The target is a Uma2 family endonuclease from Selenomonadaceae, and the sequence used here may be just one domain of the protein.

Target sequence: MYAIQEDPKIELIQGREIAMSPASIKHILIQRNLSGILWQFLRGKKCQVLTEAEVIFDEDNHFIPDLIVVCDPDKIKKNNIDGAPDFIVEVLSPSTHRRDITIKKEIYEKYGVKEYWIISPKDEAIEVYILRNGKYELDNIYHHFDEEDWAALSKSEKAEQQLSLKISLYDDLEIQVKEIFE

The site is built around a stretch of β-strands, including target residues Lys135 to His143. Beside them lie a loop carrying Lys122 and Asp123 and a helical region carrying Asp149, Glu157 and Glu160. The surface is rich in carboxylates, with a few nonpolar side chains, such as Leu138, Ile141 and Phe145, set among them.

The binder is a 65-residue minibinder made of two helices joined by a loop, and its second helix supplies most of the interface.

Starting sequence: SLEELKARLEELKAFAESLIKATADDDDGEARRFRHRMRRIIHILHLAIFKVERLIEEEEARRRQ

Co-folded model of the target and the binder:
Amino acid sequence: MYAIQEDPKIELIQGREIAMSPASIKHILIQRNLSGILWQFLRGKKCQVLTEAEVIFDEDNHFIPDLIVVCDPDKIKKNNIDGAPDFIVEVLSPSTHRRDITIKKEIYEKYGVKEYWIISPKDEAIEVYILRNGKYELDNIYHHFDEEDWAALSKSEKAEQQLSLKISLYDDLEIQVKEIFE
Amino acid sequence: SLEELKARLEELKAFAESLIKATADDDDGEARRFRHRMRRIIHILHLAIFKVERLIEEEEARRRQ
């Protein structure tokens, strides 16, 4: 049996075609963990969590975020999401270009994506941006520390850590940071 | 001026971001903790920049009255 080679998925970032690379296992696990947490919570609710769905913002900007939450059913089309999701997560990869991260953040802000996370698999860090008055505010940066890294933190650094976070859409869902990375 | 202050804060933030990038290939625990500390500094700088931006907007609004 022969494997059929599929064409790579393509993003359109301000008119430039960007081919997506295969994700690392760590990247996939983070995406799966967060998707599973959200799927379980959203059962029976109107919002949908989706992974790797194409989102069309405009003619020049078609992205494929690692994870989205969409609460407006009119935006969900057969093969894509038409317009801004309510929540977007991007998980960084070694091939991610800083220019493309900056452009995507500007587009999400422009089109009103209410909350946006950038996750570093290498550093196990989550940057949380919340849209306030038309601009993203960096609300917090959360970290997961393994046993060795935790032991190396000072007492004041340990006291500063927040071990759980919430998505602004849902004040009744508390997510343990370690559950995203483990 | 507030505009000058904003520009200097943005330069410091960009510098901290560059230190994260410059150490990105280092996998040891000390490097990871360094990048964690830089992210905390970046967060503080972001908050400061945001406050300065609001002050600039308030000054501009007063001048137009």

All structures and outcomes described here are computed predictions that have not been checked by experiment. Each mutant carries one substitution and is compared with the parent sequence, meaning the best design up to that point.

According to the structural model, L47K increases binding to the target. Leu47 on the binder's second helix only grazes target Leu138, and the lysine does little more, brushing Leu138 and Asp139. Farther along the interface, binder His36 picks up a hydrogen bond to target Gln161. A positive charge may suit this acidic neighborhood better than a leucine with little to pack against, although such light contacts do not establish the reason. L47K is carried forward.

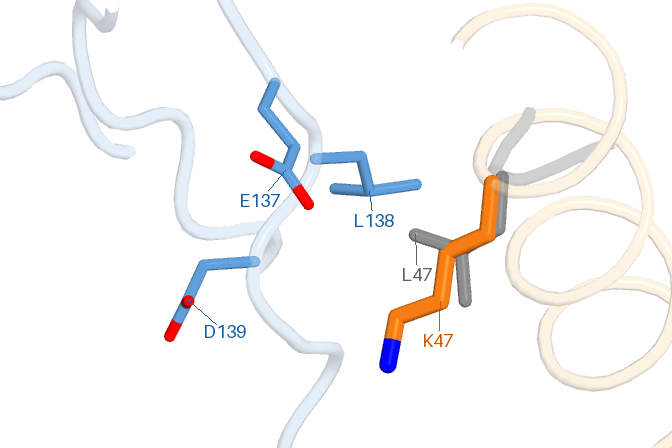
The L47K substitution, with the old side chain in gray, the new one in orange, and target Glu137, Leu138 and Asp139 in blue. Throughout, dashed lines are the polar contacts of just the one model drawn; the text counts only contacts that most of the models share.

Should R54S be adopted, the target is expected to be held about equally tightly. Position 54 lies toward the far end of the binder's second helix, where neither arginine nor serine keeps up any contact with the target, so there seems to be no interaction to disturb. The parent sequence keeps Arg54.

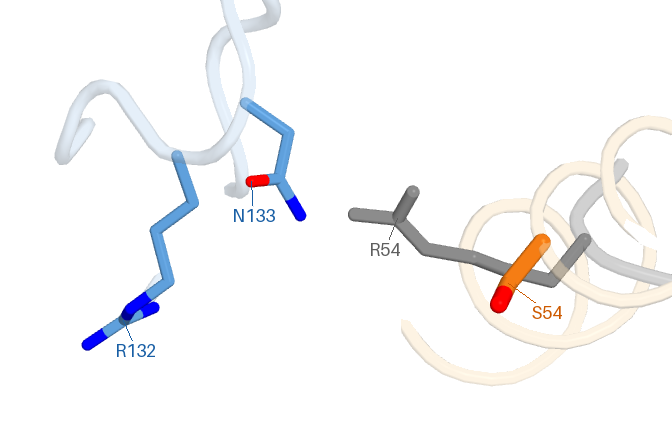
The R54S substitution, shown with target Arg132 and Asn133.

R32H is worth a look, because it impairs predicted binding. Binder Arg32, near the start of the second helix, forms a salt bridge with target Asp149. With histidine there, the binder cannot be placed on the target with confidence, so the new contacts are unknown. Histidine is shorter than arginine and mostly uncharged at neutral pH, which would plausibly make it a poor partner for the aspartate. Arg32 stays.

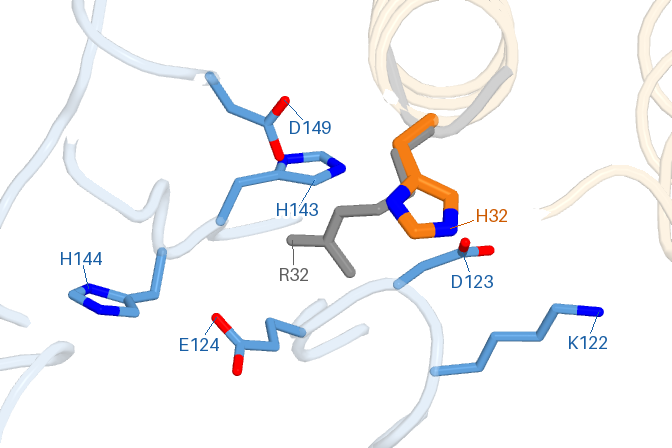
The R32H substitution, with target residues including Asp123, His143 and Asp149.

Predicted affinity for the R39L mutant goes down. Binder Arg39 does double duty on the second helix: it lies against target Asp123, Ala125 and Ile141, and its guanidinium group pairs with Asp123 and Glu127. Leucine retains only the contact with Ile141. It apparently stands in for part of arginine's hydrocarbon stem, but has neither the reach nor the charge to engage the acidic groups. The substitution is set aside.

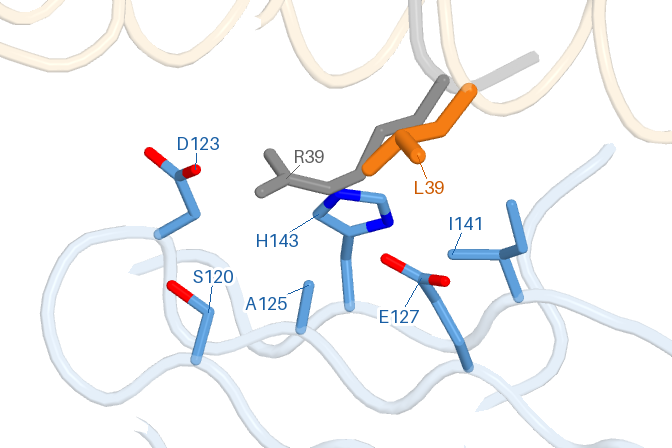
The R39L substitution, with target residues including Asp123, Ala125, Glu127 and Ile141.

As long as A24P is included, the binder is predicted to underperform the parent sequence. Ala24 sits in the loop between the binder's helices and hydrogen bonds through its backbone to target Lys122. The proline mutant has no reliable modelled position on the target. Proline restricts the main chain and lacks an amide hydrogen, so it may disfavor the loop shape that allows this contact. Alanine is retained.

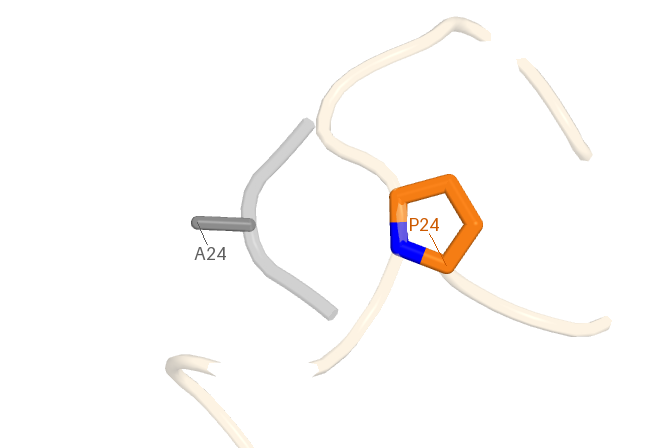
The A24P mutant laid onto the pose of the parent sequence, with no target residue near enough to be drawn.

In the model, H46M decreases binding to the target. His46, on the binder's second helix, rests against target Glu137 and Leu138 and hydrogen bonds to the Leu138 backbone. Methionine keeps only the packing against Leu138. Other binder residues lose contacts too: His36 its hydrogen bond to target Gln161, Arg39 its salt bridge to Glu127, and His43 its hydrogen bond to the Asp139 backbone. Losses spread this widely suggest that the long, nonpolar side chain alters how the helix sits. The parent sequence is unchanged.

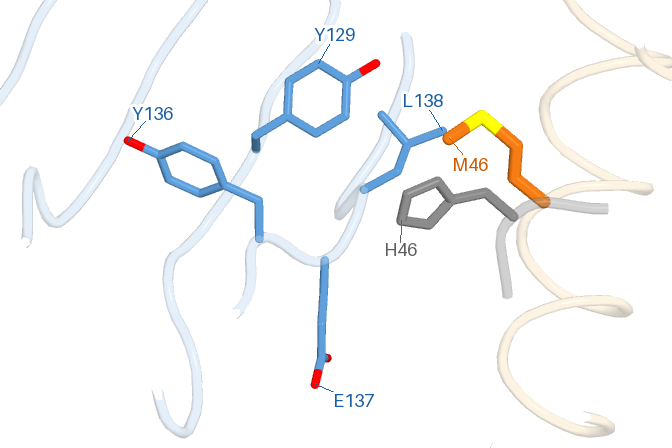
The H46M substitution, shown with target Tyr129, Tyr136, Glu137 and Leu138.

If R33K is adopted, the prediction is that the target will be held more weakly. Binder Arg33, early in the second helix, forms a salt bridge with target Asp149 and leans on Ala152. Lysine preserves the charge, yet the mutant yields no trustworthy arrangement of the complex. The flat guanidinium group of arginine may offer a hydrogen-bonding geometry and a packing surface that lysine's amine cannot reproduce. Arg33 remains.

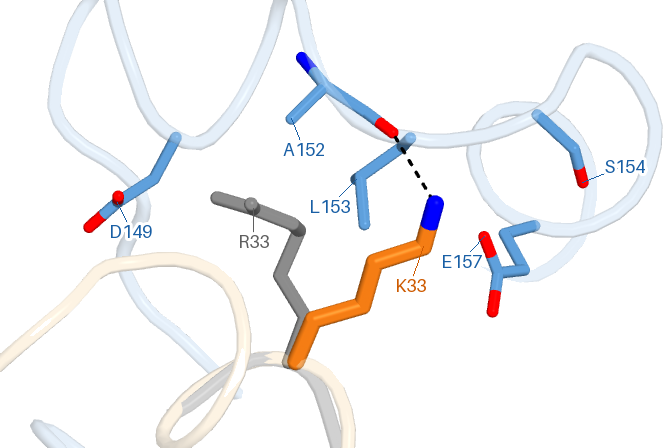
The R33K substitution, with target residues including Asp149, Ala152 and Glu157.

H46S deserves a look, because it improves modelled binding. Serine still touches target Leu138, but gives up histidine's contact with Glu137 and its hydrogen bond to the Leu138 backbone. Meanwhile the neighboring binder residue, Lys47, gains a salt bridge with Glu137. A reasonable reading is that the small side chain leaves room for the lysine to reach that carboxylate. Binder Arg39 loses its salt bridge to target Glu127, so that pairing appears dispensable. H46S joins L47K in the parent sequence.

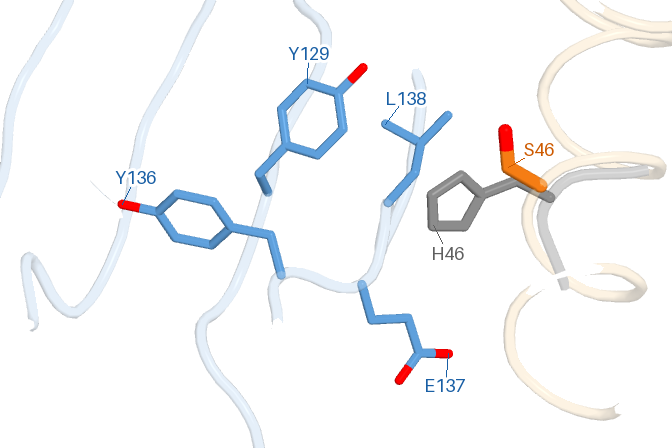
The H46S substitution, shown with target Tyr129, Tyr136, Glu137 and Leu138.

Computed affinity for the R35I mutant drops sharply. Arg35, on the binder's second helix, lies against target Asp123 and forms a salt bridge with it. With isoleucine, the model is unsure where the binder belongs. A short, branched hydrocarbon cannot pair with a carboxylate, so the binder probably loses an important hold on this target loop. Arg35 is kept.

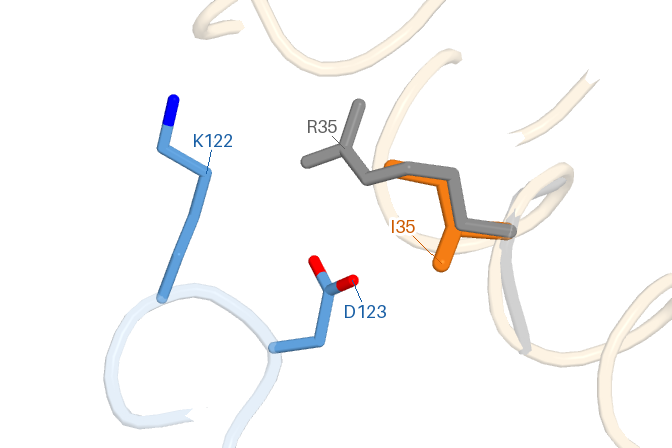
The R35I mutant laid onto the pose of the parent sequence, shown with target Lys122 and Asp123.

With H43L included, the binder is expected to outbind the parent sequence by a wide margin. Binder His43, in the middle of the second helix, lies against target Leu138, Asn140 and Ile141 and hydrogen bonds to the backbone of Asp139. Leucine meets the same three residues and forgoes the hydrogen bond. The likely gain is in the quality of the fit: Leu138 and Ile141 offer a nonpolar patch, which leucine can cover without the cost of stripping water from an imidazole ring. H43L is carried forward with L47K and H46S.

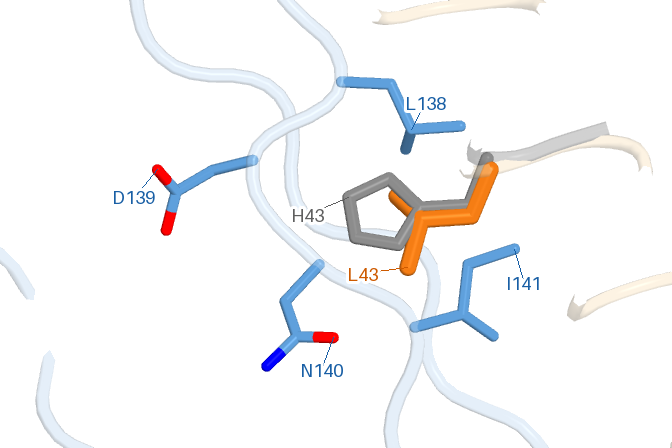
The H43L substitution, shown with target Leu138, Asp139, Asn140 and Ile141.

According to the model, A24L leaves binding essentially unaffected. Leucine in the binder's loop makes the same backbone hydrogen bond to target Lys122 as alanine. Taken with the proline mutant, this suggests that main-chain geometry matters more here than side-chain size. The parent sequence retains Ala24.

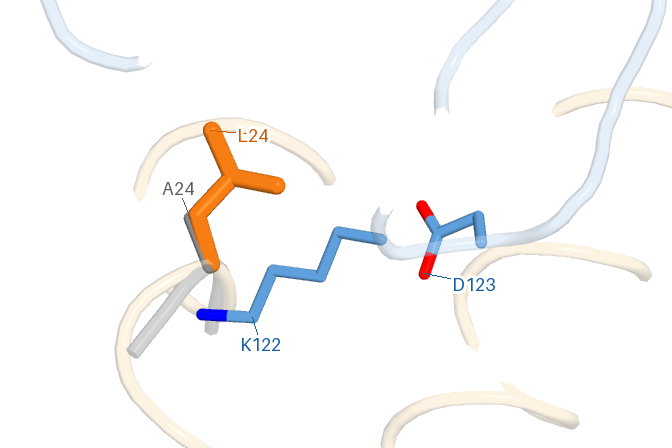
The A24L substitution, shown with target Lys122 and Asp123.

Should S46N be adopted, the target is predicted to be held much more weakly. Asparagine touches target Leu138 as serine does, but binder Lys47 loses its salt bridge to target Glu137, and binder Phe50 comes away from target Tyr136. Even this modest increase in bulk may keep the neighboring part of the helix from settling against the strand. Ser46 stays.

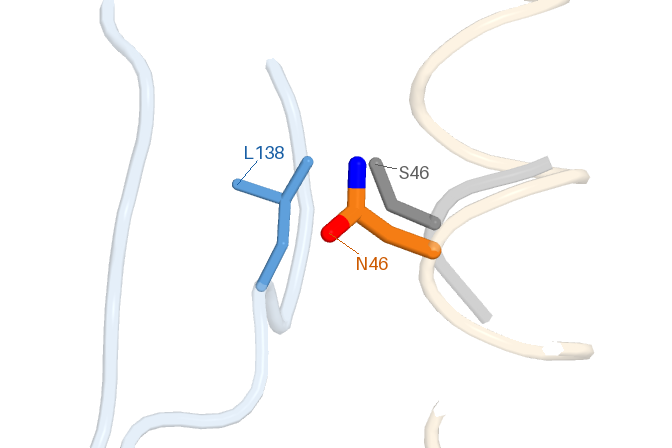
The S46N substitution, shown with target Leu138.

K21E merits a look, because it hardly moves predicted binding. Lys21, on the binder's first helix, rests against target Arg98, and glutamate turns that meeting of like charges into a salt bridge. The contacts do not explain why this brings no benefit, though an ion pair often repays little more than the cost of shedding its water. Lys21 remains.

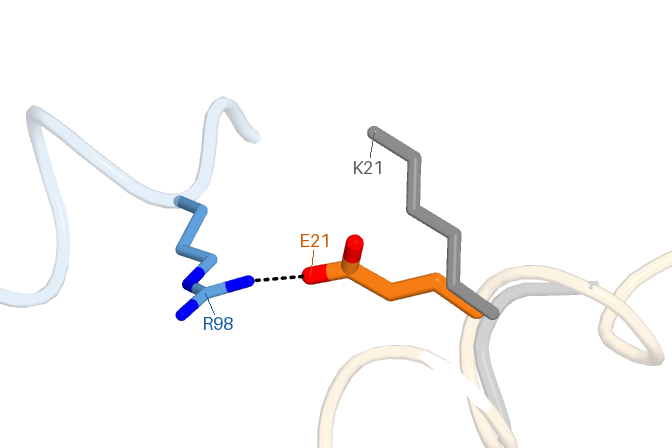
The K21E substitution, shown with target Arg98.

Predicted affinity for the H36T mutant stays about the same. His36, on the binder's second helix, sits against target His143 and Phe145 and hydrogen bonds to Gln161. Threonine preserves both packing contacts without the hydrogen bond, which implies that neither that bond nor the ring is essential. The parent sequence keeps His36.

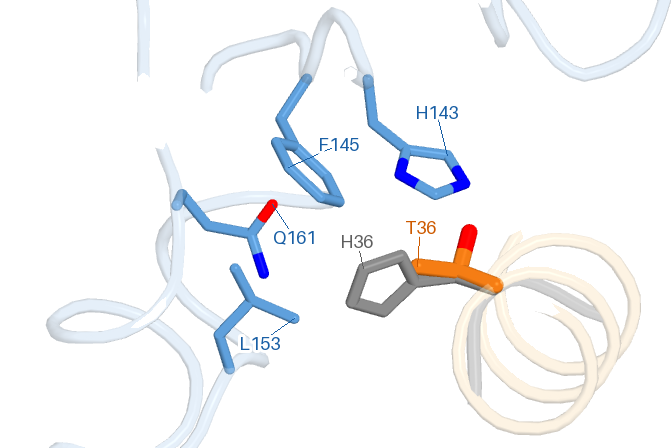
The H36T substitution, shown with target His143, Phe145, Leu153 and Gln161.

As long as R40W is present, the binder is expected to fall behind the parent sequence. From the second helix, binder Arg40 hydrogen bonds to the backbone of target Ile141 and forms a salt bridge with Glu160. Tryptophan merely rests against Glu160. Binder Lys47 and Phe50 also lose their respective contacts with target Glu137 and Tyr136, so the bulky indole may shift the helix as well as removing polar interactions. Arg40 is retained.

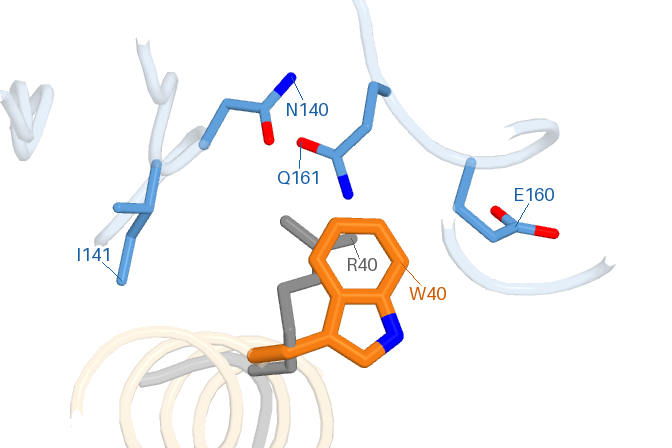
The R40W substitution, shown with target Asn140, Ile141, Glu160 and Gln161.

In the structural model, S46V greatly decreases binding. Valine keeps serine's contact with target Leu138, but its binder neighbors suffer: Leu43 parts from target Ile141, Lys47 from Glu137, and Phe50 from Tyr136. Branching close to the backbone probably crowds a tight spot. Serine is smaller than histidine, methionine, asparagine and valine, and limited space would account for its advantage over all of them. The substitution is dropped.

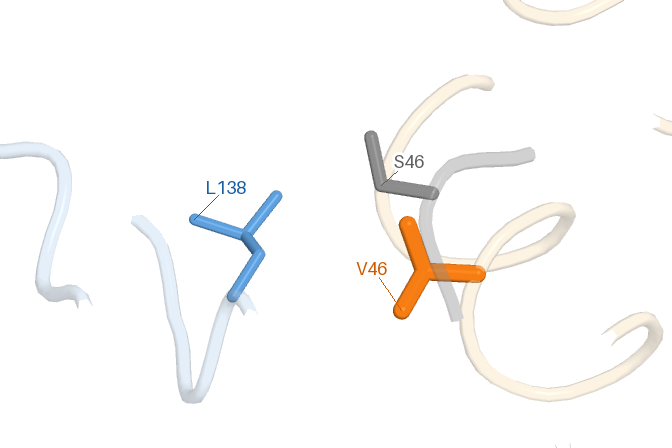
The S46V substitution, shown with target Leu138.

If R35Y is adopted, the modelled hold on the target becomes far weaker. Where binder Arg35 both packs and pairs with target Asp123, the tyrosine mutant gives no dependable picture of the complex. With both an aliphatic and an aromatic replacement faring badly, positive charge is the likely missing ingredient. Arg35 again stays.

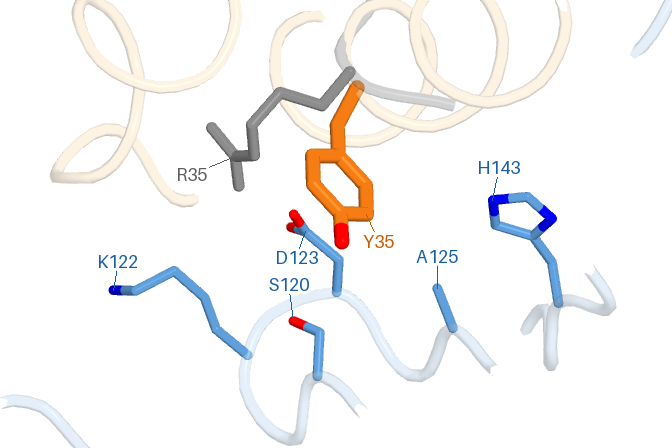
The R35Y mutant laid onto the pose of the parent sequence, with target residues including Lys122, Asp123 and His143.

L43R is worth a look, because it severely impairs computed binding. Binder Leu43 covers target Leu138, Asn140 and Ile141. Arginine keeps the latter two and hydrogen bonds to Asn140, but leaves Leu138. Elsewhere, binder Glu17 gains a salt bridge with target Arg98, and binder Lys47 a hydrogen bond to the Leu138 backbone. As with histidine here, extra polar contacts seem a poor exchange for a nonpolar side chain on this patch. Leu43 is kept.

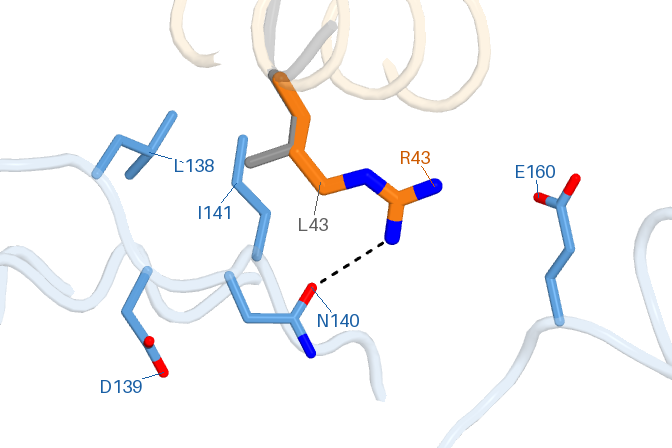
The L43R substitution, with target residues including Leu138, Asn140 and Ile141.

The best design overall combines H43L, H46S and L47K, and is predicted to bind far better than the starting sequence, with a confidently modelled interface.

Final sequence: SLEELKARLEELKAFAESLIKATADDDDGEARRFRHRMRRIILILSKAIFKVERLIEEEEARRRQ

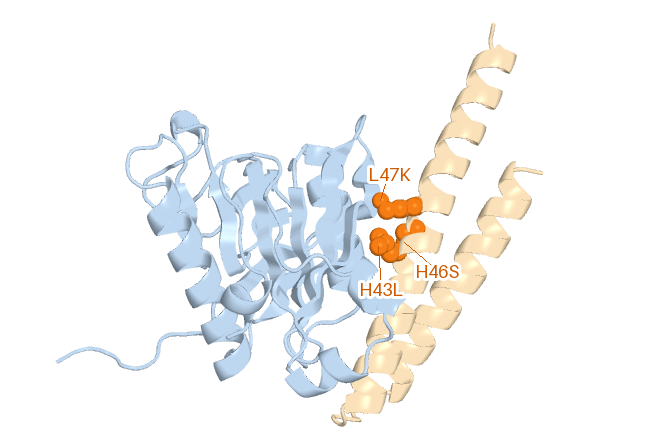
The final complex, with the target in pale blue, the binder in pale orange, and binder Leu43, Ser46 and Lys47 as orange spheres.

The predictions favor a binder that lays one helix across the target's strands and meets the surrounding carboxylates with arginines. Binder Arg32 and Arg33 pair with target Asp149, Arg35 and Arg39 with Asp123, and Arg40 with Glu160. Every replacement tried among these lowers predicted binding, most severely at position 35, and even lysine falls short at 33. Binder Asp27, Arg37, Phe50 and Glu57 also contact the target, but their importance is untested.

Farther along the helix, the model prefers a nonpolar leucine at 43 over target Leu138 and Ile141, a small serine at 46, and a lysine at 47 that reaches target Glu137 and the Asp139 backbone. Binder positions 21, 36 and 54 tolerate the substitutions tried, and 24 accepts leucine. The predictions argue against proline at that loop position, polar or charged side chains at 43, anything bulkier than serine at 46, and giving up the arginines that face the target's acidic residues.